# Redesigning a nanobody against a Collimonas TfoX domain

The target is the TfoX N-terminal domain protein from Collimonas.

Target sequence: MSRNDAIIDYIRELLEPFGAISARRMFGGYGIYHDSVMIGLVADSTLFLKTDELTRPQFAAAGCRPFVTESKGKPIEMSYWSAPEDAMDSANAMTPWARLAYAAAVRKANAKPAPKASKTRSR

Starting nanobody, numbered sequentially rather than by an antibody scheme: QVKLEESGGGSVQAGGSLRLSCAASGHTSRIYLMGWFRQVPGKEREGVARIRVSDGSTWYADSVRDRFTISQDNAKNTVYLQMNSLKLEDTAIYYCTLILRDGNRRTRLEYVWGQGTQVTVSS

In silico complex, binder last:
Amino acid sequence: MSRNDAIIDYIRELLEPFGAISARRMFGGYGIYHDSVMIGLVADSTLFLKTDELTRPQFAAAGCRPFVTESKGKPIEMSYWSAPEDAMDSANAMTPWARLAYAAAVRKANAKPAPKASKTRSR
Amino acid sequence: QVKLEESGGGSVQAGGSLRLSCAASGHTSRIYLMGWFRQVPGKEREGVARIRVSDGSTWYADSVRDRFTISQDNAKNTVYLQMNSLKLEDTAIYYCTLILRDGNRRTRLEYVWGQGTQVTVSS
């Protein structure tokens, strides 16, 4: 799909030293993919990056906030957090954060969910 | 608020040159990219050239690479598009475009568009 959205082009340029990305339209924005895994999303013209429990403290310390949507009156917290302000200023500043997002995305992709494991643990 | 003043359009014969200017005024410390899109009536807008304000990095559409040059004057918050070796297919309305950070939502990106400048290339 041809890209004429300058914000997506800017994000691609910020991520260029990290690696190639593709953007896929989503309801309300775009999903940002590298190596076939989703590493971020764009909603309300804001870039959010994938996090997990290992990386989220660094995002919080940098002043980032979770992407939150409401559905039927309840907020839905996602594992995506806003990119730091200084990361939006240059590709060099963005690259370490993109690597954290990719690592979190890969860890999630490699995790094997055990749908009944929580039941045995909670006893 | 950021305001754009565009200039430099007009008519030229194929093979000729034009230089577009776009001057940004107002709260310009939040500008990430300046550049141009163009639109032929009945077609989608397409990106032409962009420059990252912080480091001068440039991007060009393949259709204009090596013929168009974007440059900036940091002291005047002004960007220029030198258009050489113009072809009939370069006829379009050229829009100066900024990407900036919303002052109220510091991580939110926003387009600002100029009013457009007609460029007409004739044989």
């Amino acid at each position: 799909m041809s890209r004429n959205d300058a914000i997506i082009d800017y994000i691609r340029e910020l991520l260029e030293p990290f690696g190639a990305i593709s953007a896929r339209r989503m309801f309300g924005g775009y999903g940002i993919y590298h190596d076939s895994v989703m590493i971020g999303l764009v909603a309300d013209s804001t870039l959010f990056l994938k996090t997990d429990e290992l990386t989220r403290p660094q995002f919080a310390a940098a002043g980032c906030r979770p992407f939150v949507t409401e559905s039927k009156g309840k907020p839905i917290e996602m594992s995506y957090w806003s990119a730091p302000e200084d990361a939006m200023d240059s590709a060099n500043a963005m690259t370490p954060w993109a690597r954290l997002a990719y690592a979190a995305a890969v860890r999630k992709a490699n995790a094997k969910p055990a749908p009944k494991a929580s039941k045995t643990r909670s006893r | 608020q950021v305001k754009l003043e565009e200039s430099g359009g007009g008519s030229v014969q194929a093979g000729g040159s034009l230089r577009l200017s776009c001057a940004a005024s107002g709260h310009t410390s939040r500008i990430y990219l300046m550049g141009w899109f163009r639109q032929v009536p009945g077609k989608e807008r397409e990106g032409v050239a962009r420059i990252r304000v912080s480091d001068g990095s440039t991007w060009y559409a393949d259709s204009v690479r090596d013929r168009f040059t974007i440059s900036q004057d940091n002291a005047k918050n002004t960007v220029y598009l030198q258009m050489n070796s113009l072809k009939l297919e370069d006829t379009a309305i050229y829009y100066c475009t900024l990407i900036l950070r919303d002052g109220n939502r510091r991580t939110r990106l926003e387009y600002v568009w100029g009013q457009g400048t007609q460029v007409t290339v004739s044989s």

Every structure and outcome here is a computed prediction, and no binding was measured.

Design 1. The first substitution is Y to L at position 111, in the nanobody's CDR3 loop. The result is expected to be a stronger binder than the starting sequence and becomes the running best. With tyrosine, the nanobody cannot be placed reliably on the target. With leucine it can, and L111 rests against the target's helical residues A6 and I7. A compact aliphatic side chain probably fits this small hydrophobic patch better than a bulky ring.

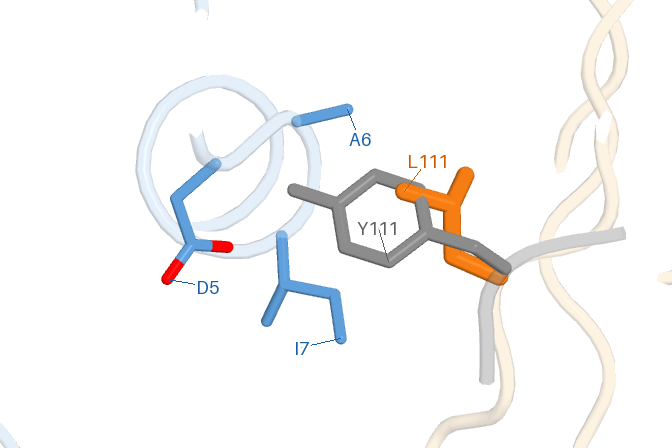
Y to L at position 111 beside target D5, A6 and I7, with the old side chain in gray, the new one in orange and target residues in blue. These views use one predicted model apiece and draw its polar contacts as dashes; some don't hold up in repeat predictions, and the text doesn't count them.

Design 2. Changing R to K at position 106, also in CDR3, leaves expected binding about the same, so the running best keeps arginine. R106 forms a salt bridge with target E85, whereas lysine lies against E85 without forming one. That particular bridge seems to matter little at this stage, at least while the positive charge remains.

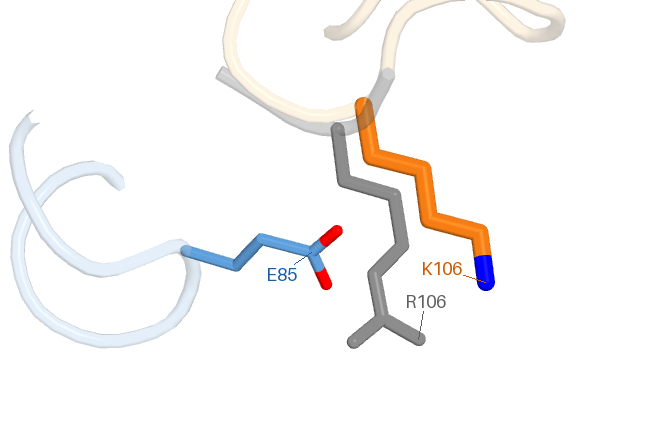
R to K at position 106, next to target E85.

Design 3. With R to I at position 108 in CDR3, the nanobody is expected to be a far weaker binder, and the substitution is dropped. R108 pairs with the negative charge of D44, in a target loop. Isoleucine cannot make that salt bridge, and the variant has no dependable position on the target, which suggests that the pairing helps anchor CDR3.

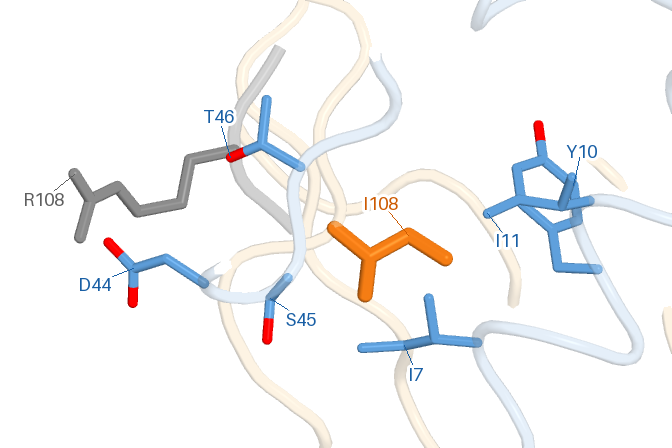
R to I at position 108, overlaid on the earlier design's pose, with target I7, Y10, I11, D44, S45 and T46.

Design 4. The same site takes another substitution, R to Y at position 108. This design is expected to be a weaker binder than the running best, so arginine stays. The salt bridge to target D44 again gives way to an uncertain binding arrangement. Tyrosine is large and can donate a hydrogen bond, but like isoleucine it is uncharged, so positive charge is probably what both lack.

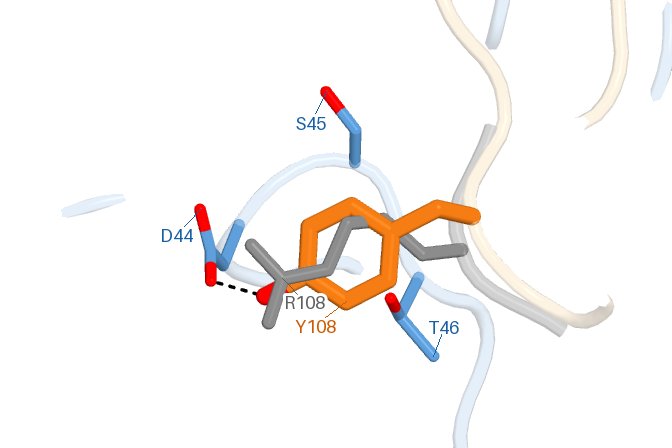
R to Y at position 108, with target D44, S45 and T46.

Design 5. One residue earlier, T to I at position 107 is expected to give a weaker binder and is not kept. T107 only grazes target S45, T46, S82, A83 and E85, yet with isoleucine the complex is no longer modelled with confidence. This largely polar surface may be a poor home for a purely hydrophobic side chain.

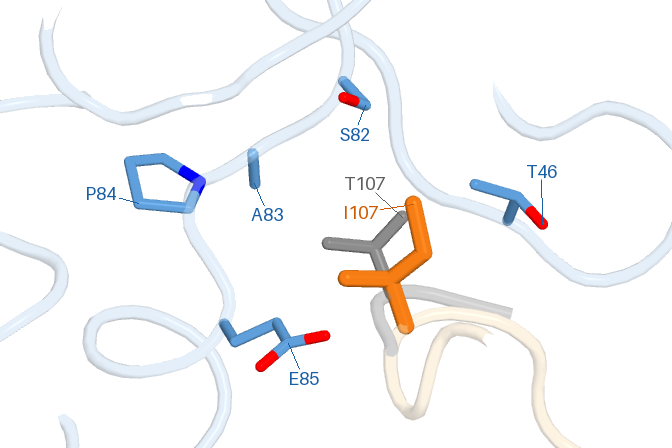
T to I at position 107, among target T46, S82, A83, P84 and E85.

Design 6. In CDR1 comes L to V at position 33. The nanobody is expected to be a stronger binder, and valine joins the running best. Both side chains sit against target Y10, so the contact changes lie elsewhere: nanobody I99 gains contact with target A6, while nanobody W59 leaves target E13. The shorter valine may let the nanobody settle more comfortably against the helix.

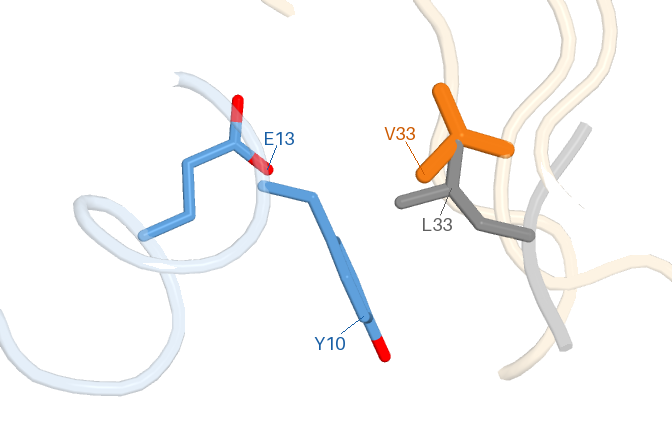
L to V at position 33, near target Y10 and E13.

Design 7. Back in CDR3, R to S at position 101 is expected to make a stronger binder and is carried forward. Arginine merely brushes target E85 and D89, and serine makes no consistent contact. Nanobody I99 also loses its packing against target I7, and nanobody R106 its salt bridge to target E85. These contacts do not explain the gain, though a small residue may be easier for the loop to accommodate.

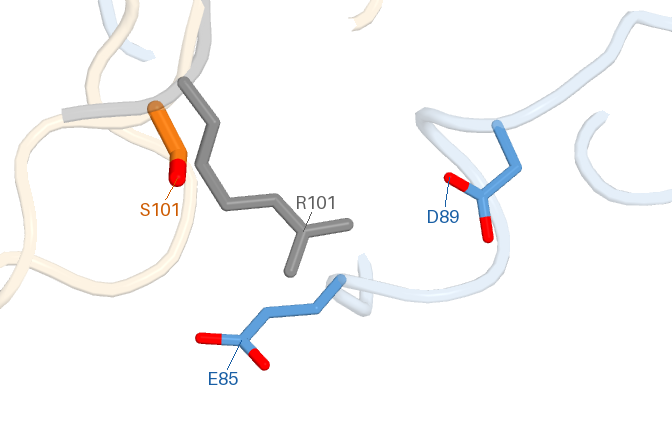
R to S at position 101, with target E85 and D89.

Design 8. Next is T to D at position 107. This variant is expected to be a stronger binder and takes over as the running best. Just before the substitution, T107 hydrogen-bonds to the backbone of target A83 and leans on E85 and M88. Aspartate instead sits against target T46 and S82, hydrogen-bonds to S82 and forms a salt bridge with target R65. Nearby, nanobody R105 gains a hydrogen bond to target T46, and nanobody R106 recovers its bridge to E85. Matching the charge of R65 plausibly helps organize this whole stretch of CDR3.

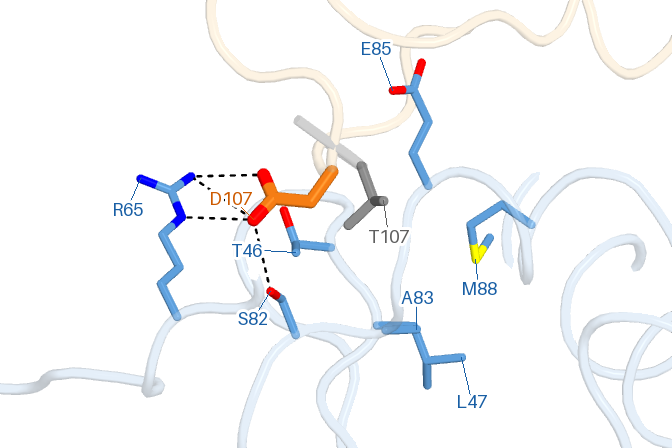
T to D at position 107, among target residues including T46, R65, S82, A83 and E85.

Design 9. After Y to V at position 32 in CDR1, a much weaker binder is expected, and the running best retains tyrosine. Y32 nestles against target Y10, M88 and D89, while valine only just reaches D89. The losses spread: nanobody R30 gives up its packing with target E85 and its salt bridge to D86, and nanobody S54 no longer rests on target D89. The ring appears both to fill space between target helices and to support neighboring contacts.

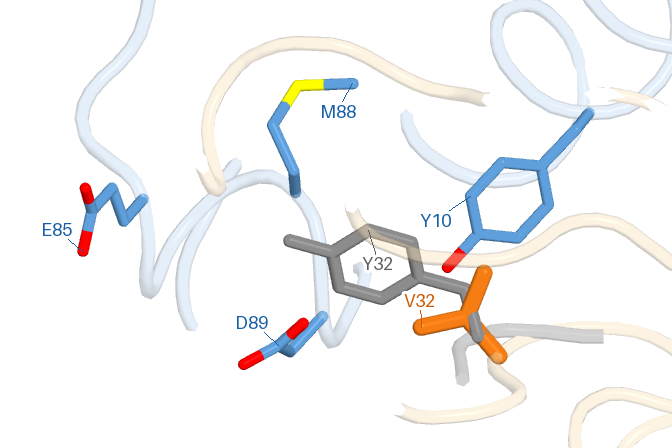
Y to V at position 32, with target Y10, E85, M88 and D89.

Design 10. The CDR2 substitution V to S at position 53 is expected to yield a weaker binder and is set aside. Neither residue keeps in touch with the target. Elsewhere, nanobody I99 picks up target I7, but nanobody L109 loses target I11. The effect is presumably indirect, perhaps because valine helps support the shape of the binding loops.

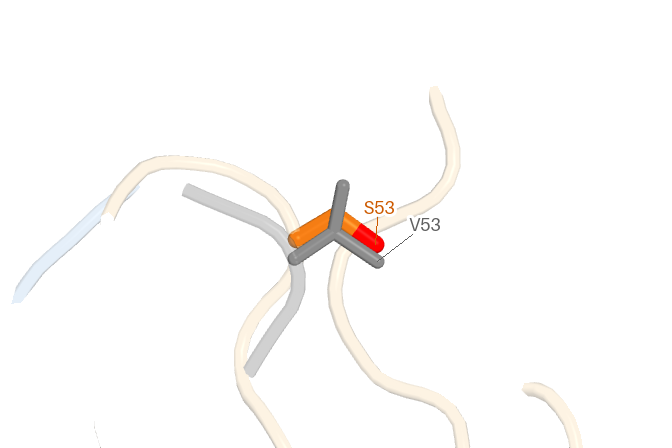
V to S at position 53, with no target residue close enough to draw.

Design 11. A nanobody carrying I to L at position 99 in CDR3 is expected to be a weaker binder, so isoleucine remains. I99 contacts both A6 and Y10 of the target, whereas leucine keeps only Y10. Nanobody F37 also loses target A6, and nanobody R30 loses its packing with target E85 and its bridge to D86. Nanobody R50 gains packing and a salt bridge with target D9, evidently too little to compensate. Because the two side chains are isomers, the difference likely comes from shape.

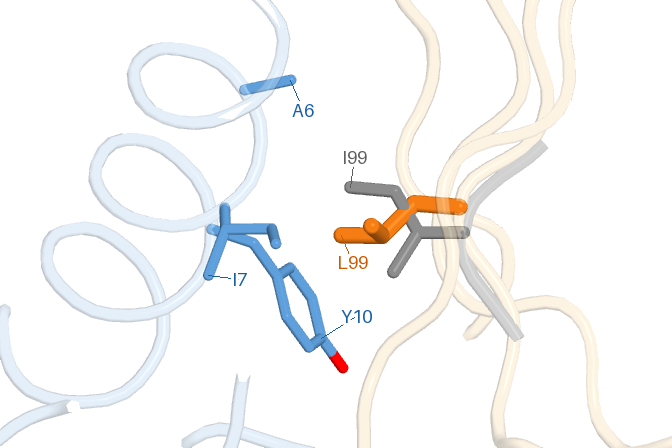
I to L at position 99, beside target A6, I7 and Y10.

Design 12. This design has N to G at position 104 in CDR3. It is expected to be a weaker binder and goes no further. Neither residue has a lasting target contact, but farther along the loop, L109 parts from target I11 and L111 from target I7. Glycine allows more backbone freedom, which may loosen this hydrophobic packing.

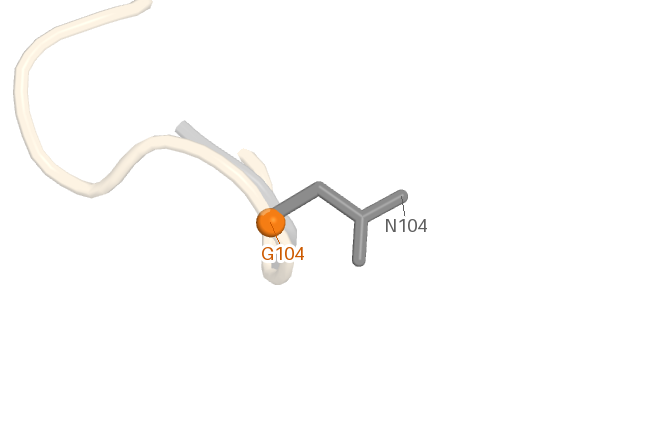
N to G at position 104, with no target residue within drawing range.

Design 13. Substituting S to E at position 101 is expected to produce a weaker binder, leaving the running best unchanged. In that running best, S101 lightly touches target E85. Glutamate puts a second negative charge close to it, and repulsion is a likely cost. The salt bridge from nanobody R30 to target D86 disappears too, as does the contact of nanobody L109 with target I11.

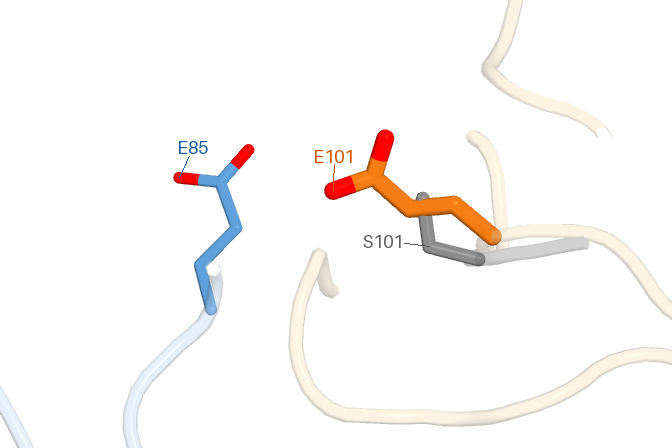
S to E at position 101, next to target E85.

Design 14. With S to V at position 101, the design is expected to be a weaker binder, and serine is retained. Valine, like serine, only skims target E85. Nanobody R50 and I99 gain contacts with target D9 and I7 respectively, while nanobody S54 and L109 lose theirs with D89 and I11. Serine has now fared better than arginine, glutamate and valine, suggesting a preference for a small polar residue.

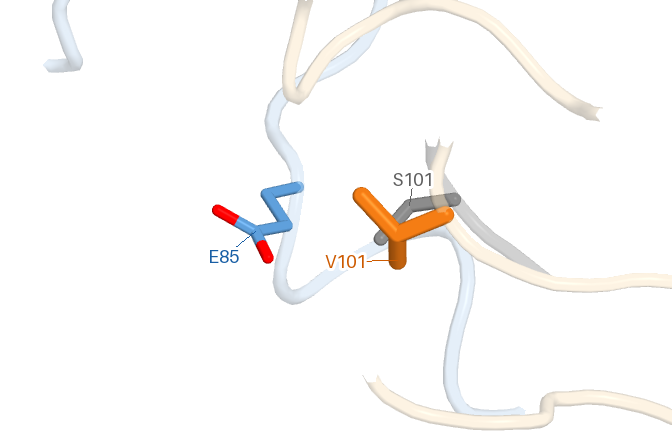
S to V at position 101, next to target E85.

Design 15. A charge reversal in CDR3, R to E at position 105, is expected to make a weaker binder and is not adopted. Although R105 lies near the target's positive R65, it forms a salt bridge with target D44 and a hydrogen bond with T46. Glutamate loses both and brings its negative charge close to D44. Complementing D44 apparently matters more here than avoiding R65.

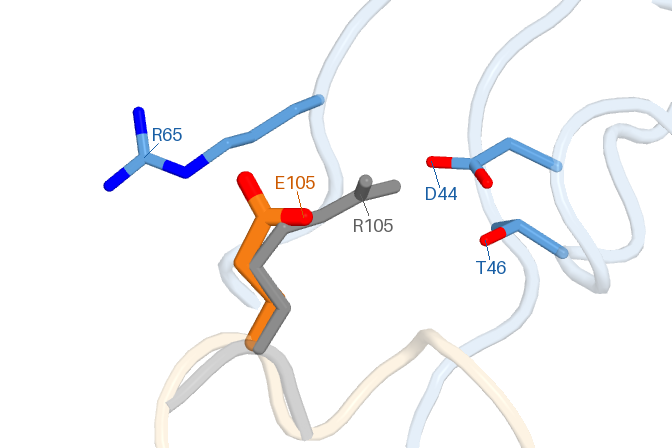
R to E at position 105, with target D44, T46 and R65.

The overall best is design 8, which combines L to V at position 33, R to S at position 101, T to D at position 107 and Y to L at position 111. It is expected to be a far stronger binder than the starting nanobody, and its interface is predicted with confidence.

Final sequence: QVKLEESGGGSVQAGGSLRLSCAASGHTSRIYVMGWFRQVPGKEREGVARIRVSDGSTWYADSVRDRFTISQDNAKNTVYLQMNSLKLEDTAIYYCTLILSDGNRRDRLELVWGQGTQVTVSS

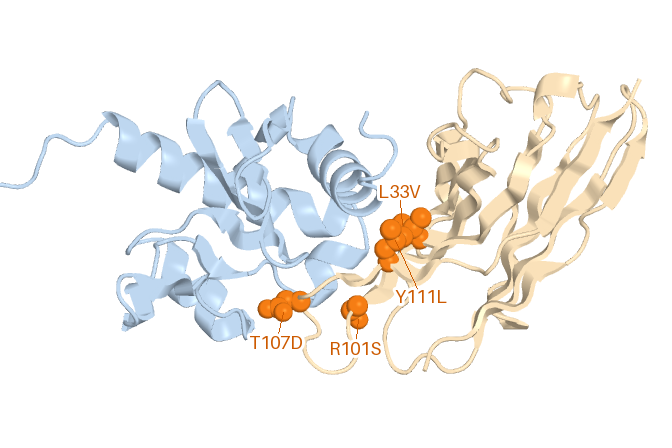
The final complex, with the target in pale blue, the nanobody in pale orange and the substituted side chains as orange spheres.

Against the target helix bearing A6, I7, Y10 and I11, the predictions favor closely fitted hydrophobic side chains: nanobody V33, F37, I99, L109 and L111. They also favor a large aromatic at nanobody position 32, spanning target Y10, M88 and D89.

Around that core, they favor locally matched charges. Nanobody R105 and R108 pair with target D44, R50 and R52 with target E13, and R30 with target D86 and D89. Nanobody position 106 accepts arginine or lysine beside target E85, while position 107 does best with aspartate facing target R65.

The predictions also favor keeping nanobody position 101 small and polar, and retaining V53 and N104 despite their lack of steady target contact. They argue against shrinking Y32, moving the branch of I99, making position 107 hydrophobic, removing the charge of R108, or placing an acid beside the target's D44 or E85.